The target is a bacterial YdhG-like domain-containing protein.

Target sequence: MLAEIQNYHSTFSLEEQVIAALIYQIISKNLIEAEHKIWHRHPVWFIEGNPIVGYSKQKKGIRLMFWSGADFEEKDLNILGEKFKDASIFYNSYSEINENDIVRWLEKSKKIQWDYKNLVKRKGQLVRL

Starting minibinder: GSNEPVTKKELRKAQRLLKSVEKRVKASGIDNAELKKRLRFLRRLLADVADLKKTDQERRVILNAFHVAHAGIEKLFAELLAAQ

Predicted complex (target, then binder):
């Protein structure tokens, strides 16, 4: 785990630190082709420069967000982006995490992608890959 | 490494750590809301480490969290004892 991500987690409550550690482990094991870093102040995974999944602490809890998750047809990814194709879920207890669901969402994220990498180049037009 | 299954020895050690701190806190007579909250969380972590429905990787993460939480409880308890 990168030191900058450890530092980010260290600011959380103990419950939130467990949530973040579990999410990190599940993503890292199931998205091995991805690179990850702190991007826009939270951890984000990229495949060939395209953002795929990330998580962040927000007032409502730990948010797990998939950049193309609106097309996954997944009921529990119920926080939809207004402008783009992102979809999210909030966690407030580590017992709410369903590893099988996250693994399935990660597999869908490899096949269902919108081209966020080139969004600025295309002047805000989001294109399906 | 960090992906190895939680052993029976590690689980028994965690059980002993929880029992020890609970006994000492009870003997101290300290009545502190934050300490009580943290002890309830520590107990929940231990129960989940023992839950065979969880994966080996989940149990490893939760066991590591148990040790962090336990160390924090020991620190808070020592501070409360010193303040008496």

All structures and binding effects described here are model predictions, so experiments might show something different.

True or false: editing the binder with F41A and Q57L strengthens binding to the target? True, predicted binding improves greatly, and this variant becomes the incumbent, the design on which further edits are made. In the binder's second helix, F41 lay against the target's L14, E15 and Y94, whereas alanine only grazes L14. In the third helix, L57 keeps the glutamine's contact with target Q25 and trades K29 for I26, a nonpolar partner suited to leucine. Binder R44 also gains a hydrogen bond to target S95, and binder I62 meets Y94. Since the edits arrive together, neither can take the credit alone.

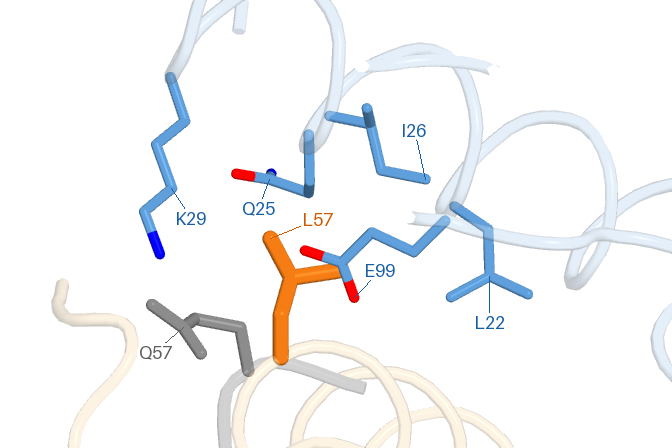
Q57L, with the old side chain in gray, the new one in orange, and target residues L22, Q25, I26, K29 and E99 in blue. The close-ups each come from a single predicted structure, whose polar contacts are dashed; the discussion ignores those that don't recur across predictions.

Which label fits L45I with L57Q: beneficial, detrimental, or neutral? Strongly detrimental, by prediction. I45, in the second helix, still rests on target Y94, but the binder shifts, and Q57 only skims the target stretch from I97 to N100. Binder R44 loses its hydrogen bonds to target S93 and S95, along with its contact with Y94. Giving up the leucine's packing may unsettle this arrangement, and the incumbent stays.

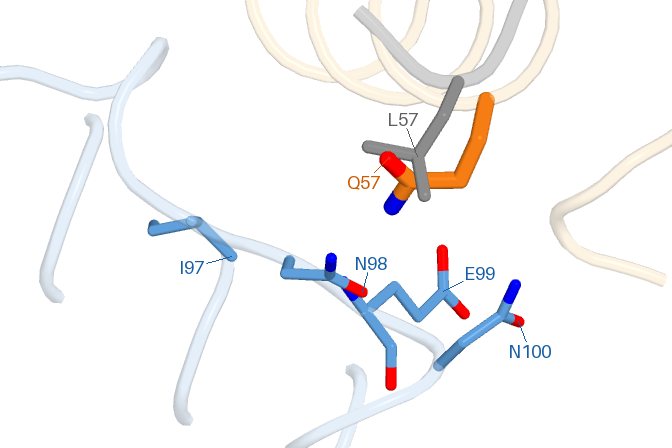
L57Q near target I97, N98, E99 and N100, with the old binder laid onto the new pose.

Does S2P with L45I reduce binding to the target? Yes, the model has it weakening, so neither edit is kept. Proline, in the binder's opening loop, makes only glancing contact with target Q25. Position 45 moves from target Y94 to L14, and binder R44 again lets go of S93, Y94 and S95. Isoleucine branches closer to the backbone than leucine, which may alter how the helix sits against this patch.

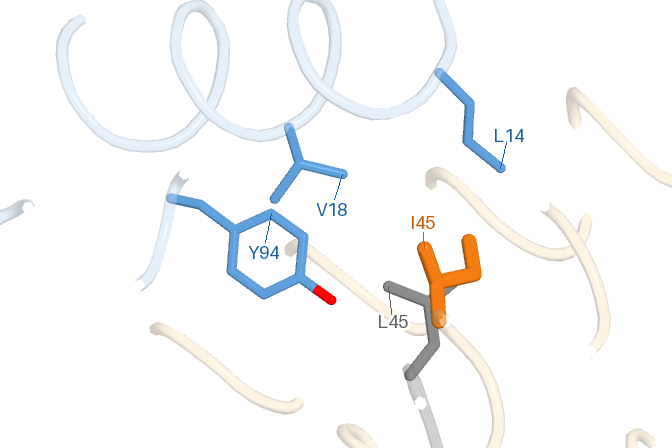
L45I beside target L14, V18 and Y94.

True or false: S2P with E79A would boost the binder's affinity? False; predicted affinity stays about level, and the incumbent is retained. Position 79, in the third helix, has no lasting contact with the target as either glutamate or alanine, and P2 merely brushes target Q25. Binder T55 stops packing against target E99 at little apparent cost. This hints that L45I was the costly edit in the previous trial.

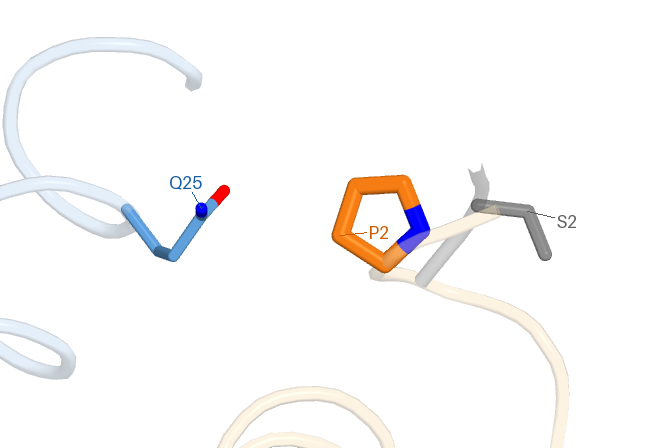
S2P beside target Q25.

What is R38N with L57Q likely to do to binding? Likely diminish it sharply, according to the prediction, so both edits are dropped. R38, in the second helix, had no steady partner on the target, while L57 sat against target Q25 and I26. The variant cannot be placed reliably, leaving no new contacts to read. Loss of the leucine's nonpolar packing is a plausible cause in this setting.

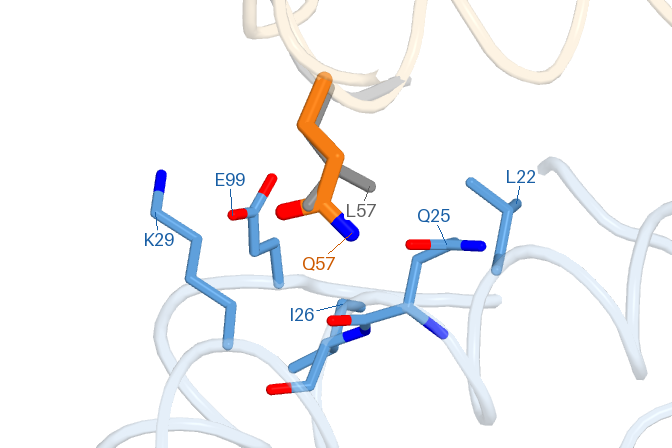
L57Q near target L22, Q25, I26, K29 and E99, with the variant laid onto the earlier design's pose.

True or false: N3Y with D48I strengthens binding? False; computed binding gets much weaker, and the incumbent stands. Binder N3, in the opening loop, only grazed target Q25 and K29, but D48, in the second helix, both lay against target Y94 and hydrogen bonded to it. An isoleucine side chain cannot make that bond. This may explain the drop, although the variant's position is too uncertain to tell.

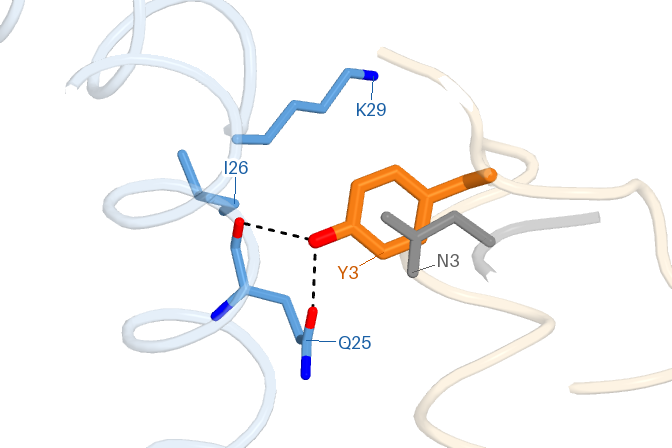
N3Y near target Q25, I26 and K29.

Is A41F with V68I beneficial, detrimental, or neutral? Beneficial, with a large predicted gain that makes this the new incumbent. Phenylalanine at 41 again spans target L14, E15 and Y94, offering a broad nonpolar face where alanine has only a methyl group. Elsewhere, binder E58 gains a hydrogen bond to the backbone of target E99. Position 68, in the third helix, has no steady target contact before or after, so the contacts point toward F41, though the trial does not separate the edits.

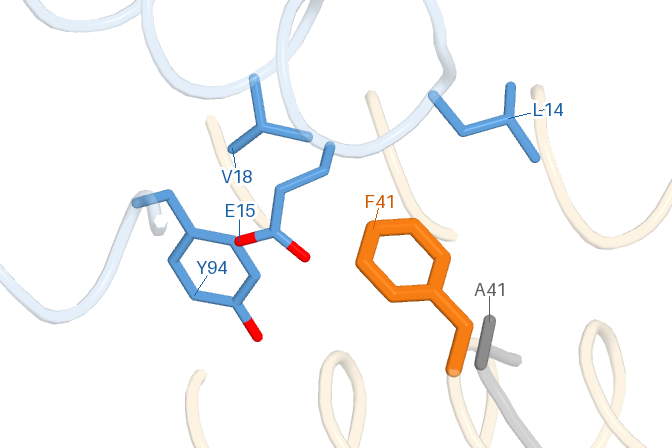
A41F beside target L14, E15, V18 and Y94.

Does S2P with L45I reduce binding when made on this incumbent? Yes, it is expected to, and the pair is set aside. Binder S2 now has a hydrogen bond to target Q25, which proline, lacking both a hydroxyl and a backbone NH, replaces with simple packing. Position 45 touches target Y94 either way. The lost bond is the visible difference, but the shape of isoleucine may also matter.

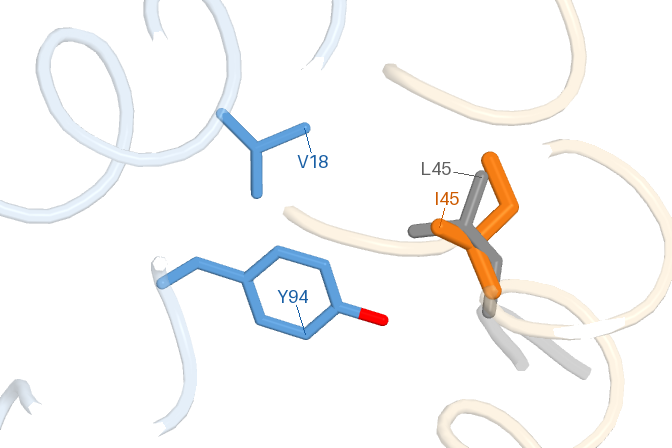
L45I beside target V18 and Y94.

True or false: S2P with R38N would boost affinity for the target? False; modelled affinity goes down, leaving the incumbent in place. The binder shifts, bringing its N38 and A69 against target L14 and its I68 against V18 and A21. Meanwhile, position 2 exchanges its bond to target Q25 for a faint touch on K29, binder R44 and D48 stop packing against Y94, and binder T55 loses its bond to E99. The new contacts apparently fail to repay those losses.

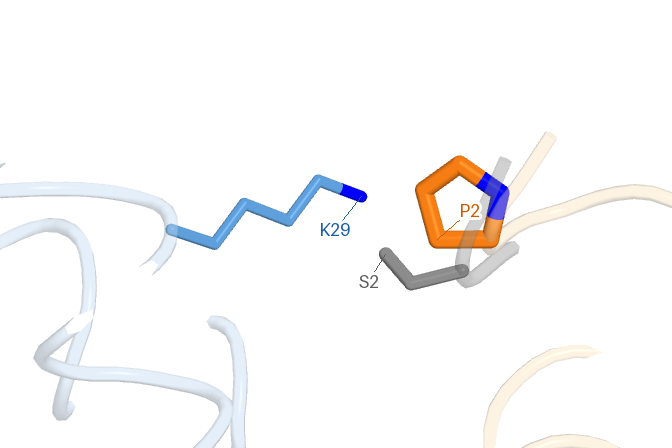
S2P near target K29, with the old binder laid onto the new pose.

What are R38N, L45I and I62A together likely to do to binding? Likely enhance it, the model predicts, and all three enter the incumbent. The binder shifts, with N38 reaching target L14 and I45 staying on Y94. In the third helix, the shortened residue 62 nearly withdraws from Y94 while binder A65 settles against it. Binder I68 meets target V18, and L57 moves to N100. As in the previous trial, R44 and D48 give up packing against Y94, and T55 its bond to E99. Removing bulk at 62 may let the helix sit better in a shifted pose, though that edit is not tested alone.

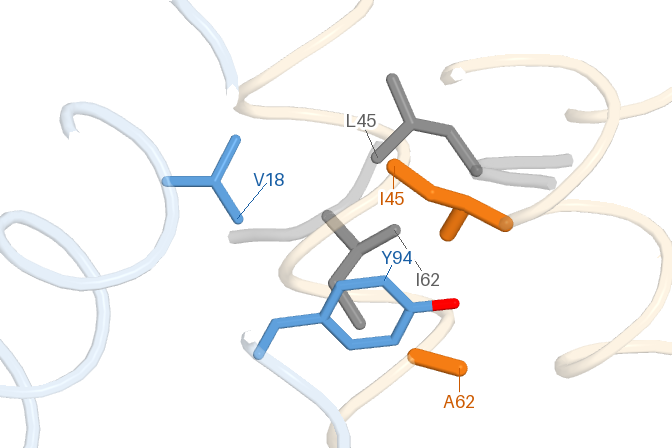
L45I and I62A beside target V18 and Y94.

True or false: D48L with A65S strengthens binding? False; predicted binding gets far weaker, and neither edit is carried forward. Leucine at 48 touches target Y94 but cannot keep the aspartate's hydrogen bond, and the more polar serine at 65 leaves Y94 for V18. The binder moves, separating its F41 from Y94 and its I68 from V18. Both edits change the tyrosine's surroundings, so either could be responsible.

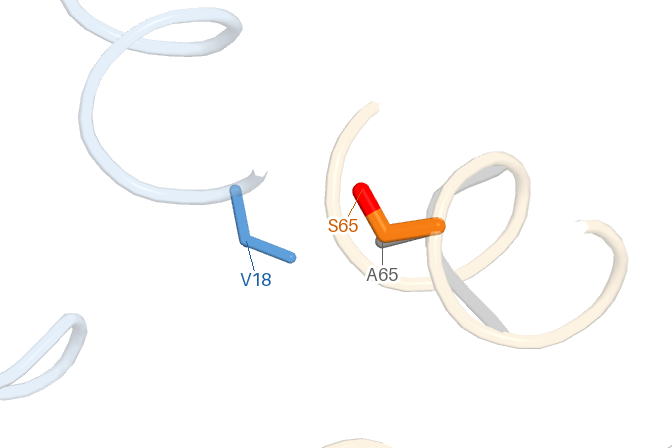
A65S near target V18, with the old binder laid onto the new pose.

Would you label S2P with L57Q beneficial, detrimental, or neutral? Beneficial in the prediction, so this variant takes over as incumbent. P2 rests against target E99, which serine hardly reached. Where L57 touched target N100, Q57 lies along N98 and E99 and hydrogen bonds to the backbone of E99. Both edits appeared in earlier losing variants, but the incumbent has since moved. Position 57 now faces a polar stretch, where an amide plausibly serves better than a hydrocarbon.

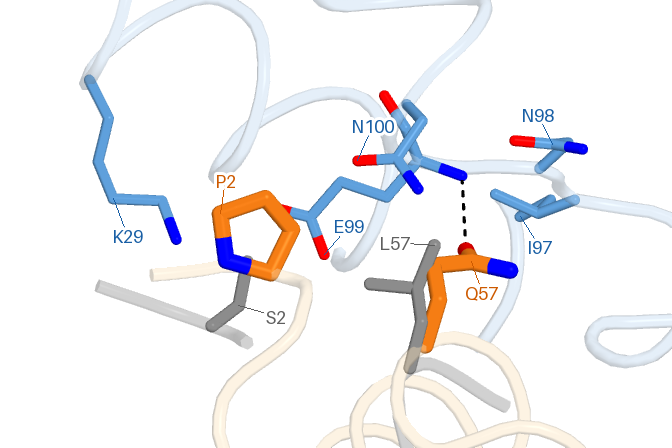
L57Q and S2P near target K29, I97, N98, E99 and N100.

Do D48A, N64P and A65M together reduce binding? Yes, they reduce computed binding severely, and the incumbent holds. Alanine at 48 forfeits the hydrogen bond to target Y94. Proline at 64 loses light contact with target L22 and E99 and may distort the third helix. M65 reaches target V18 and L22 as well as Y94, yet binder P2, N3 and Q57 all lose contacts along N98 to N100. A longer side chain can touch more of the target without the whole design fitting better.

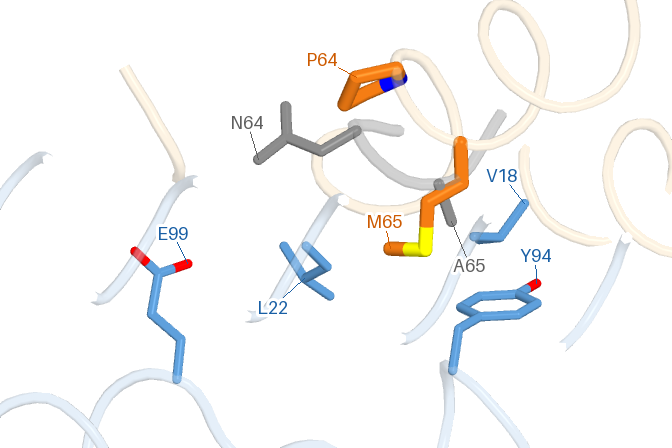
A65M and N64P near target V18, L22, Y94 and E99.

True or false: F41K with Q57N would boost the binder's affinity? False; expected affinity falls steeply, so the edits are discarded. Lysine forms a salt bridge with target E15 but abandons the ring's packing against L14, V18 and Y94. Asparagine, a carbon shorter than glutamine, loses the bond to the backbone of target E99 and only skims that region. The new charge pair seems a poor exchange for what both positions surrender.

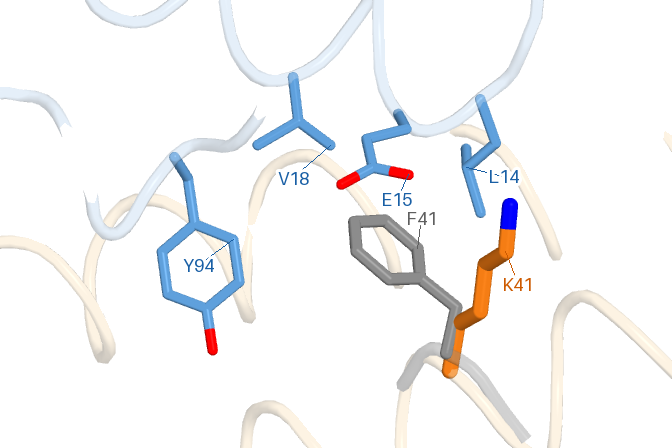
F41K beside target L14, E15, V18 and Y94.

What is I45W with A69T likely to do to binding? Likely diminish it greatly, in the model, and the incumbent remains. Binder I45 sat against target Y94, while A69, in the third helix, lightly touched L14 and V18. Both replacements are larger, so crowding is a reasonable guess, but the variant has no dependable placement against which to check it.

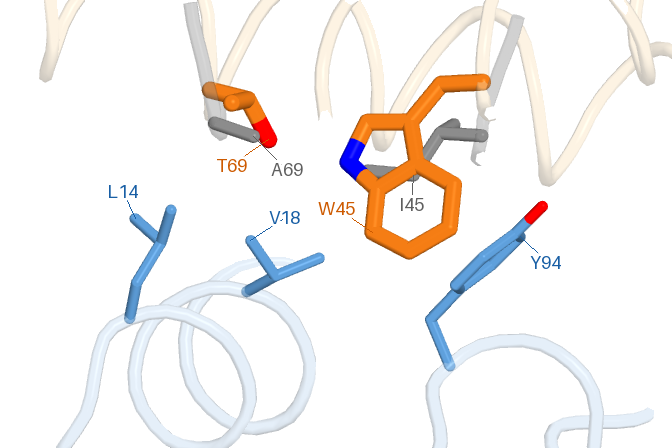
I45W and A69T near target L14, V18 and Y94.

True or false: combining I45L, D48L and Q57I strengthens binding? False; modelled binding is much weaker, and none of the edits is kept. Leucine at 45 preserves contact with target Y94, but L48 loses the hydrogen bond to it, and I57 has no stable contact with the target. Binder N3 also loses its bond to target N100. Nonpolar side chains appear to be poor substitutes where polar ones already have bonding partners.

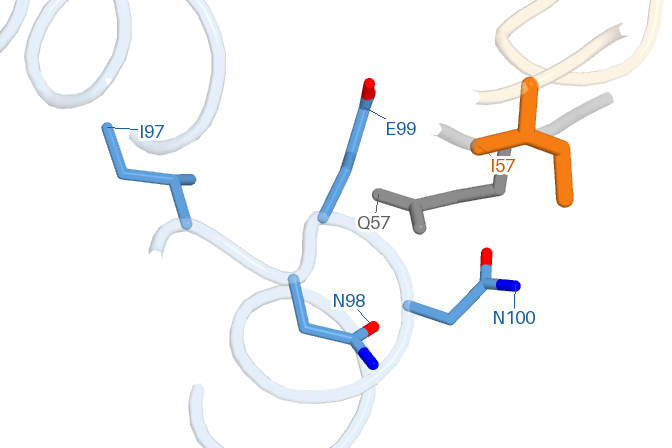
Q57I near target I97, N98, E99 and N100.

Is N38I with A65V best called beneficial, detrimental, or neutral? Detrimental to predicted binding, so the incumbent is unchanged. Position 38 touches target L14 with either side chain, and valine at 65 adds target V18 while keeping Y94. However, binder Q57 stops packing against target E99, and binder I73 leaves L14. The branched valine may nudge the third helix out of position, though N38I could contribute too.

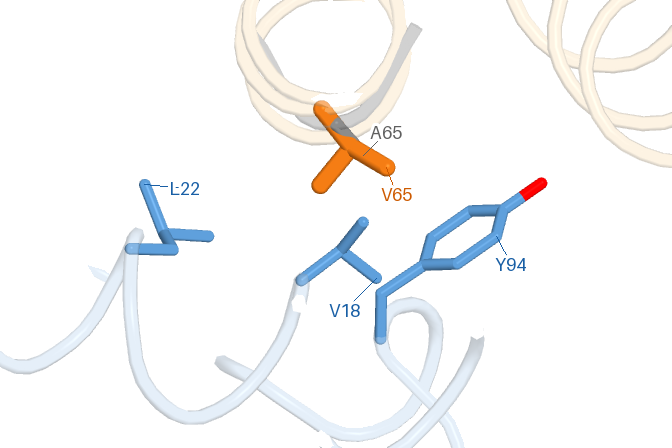
A65V beside target V18, L22 and Y94.

Do N3V, F41I and Q57N together reduce binding? Yes, they are predicted to reduce it, and they are not adopted. Valine at 3 loses the hydrogen bond to target N100. N57 bonds to N100 instead, but gives up the backbone of E99, and binder P2 also comes away from E99. Isoleucine at 41 retains only target E15, suggesting that a nonpolar side chain there also needs the reach of a ring.

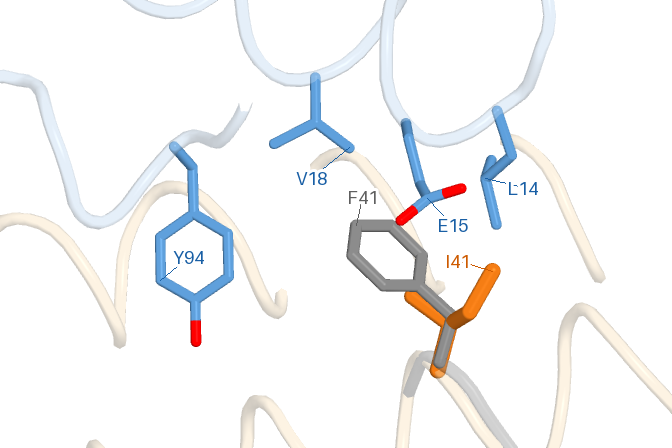
F41I beside target L14, E15, V18 and Y94.

The best design overall is the incumbent formed by S2P with L57Q, and its predicted binding is far better than that of the start. It differs from the start by S2P, R38N, L45I, I62A and V68I, with F41 and Q57 back in their original places.

Final sequence: GPNEPVTKKELRKAQRLLKSVEKRVKASGIDNAELKKNLRFLRRILADVADLKKTDQERRVALNAFHIAHAGIEKLFAELLAAQ

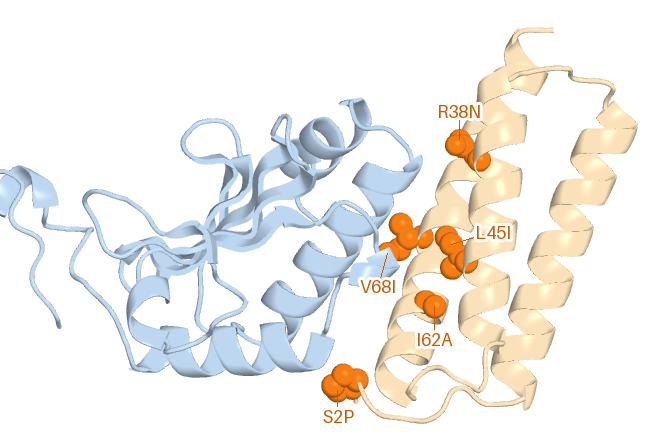
The whole final complex, with the target in pale blue, the binder in pale orange, and side chains that differ from the start as orange spheres.

The predictions favor a binder that covers the target's nonpolar surface around L14, V18 and Y94 and forms hydrogen bonds near E99 and N100. In the confidently modelled final interface, the binder's aromatic F41 spans L14, E15, V18 and Y94. Around that tyrosine, the binder supplies a medium-sized aliphatic residue at 45, a hydrogen-bonding aspartate at 48 and a small alanine at 65, with another alanine nearby at 62. Its nonpolar I68 covers target V18, A21 and L22, while its I73 and N38 meet L14. At the polar stretch, the favored binder residues are a glutamine at 57 long enough to reach the backbone of E99, an asparagine at 3 bonded to N100, and a proline at 2 resting on E99.

Because the edits come in groups, the cautions are inferences. The predictions disfavor nonpolar replacements for D48, lysine or isoleucine at 41, asparagine at 57, proline within the third helix, and larger side chains at 45, 65 and 69. They also favor choosing each side chain for the surface it faces: leucine at 57 when it lies against target Q25 and I26, and glutamine once the binder sits with that position beside N98 to N100.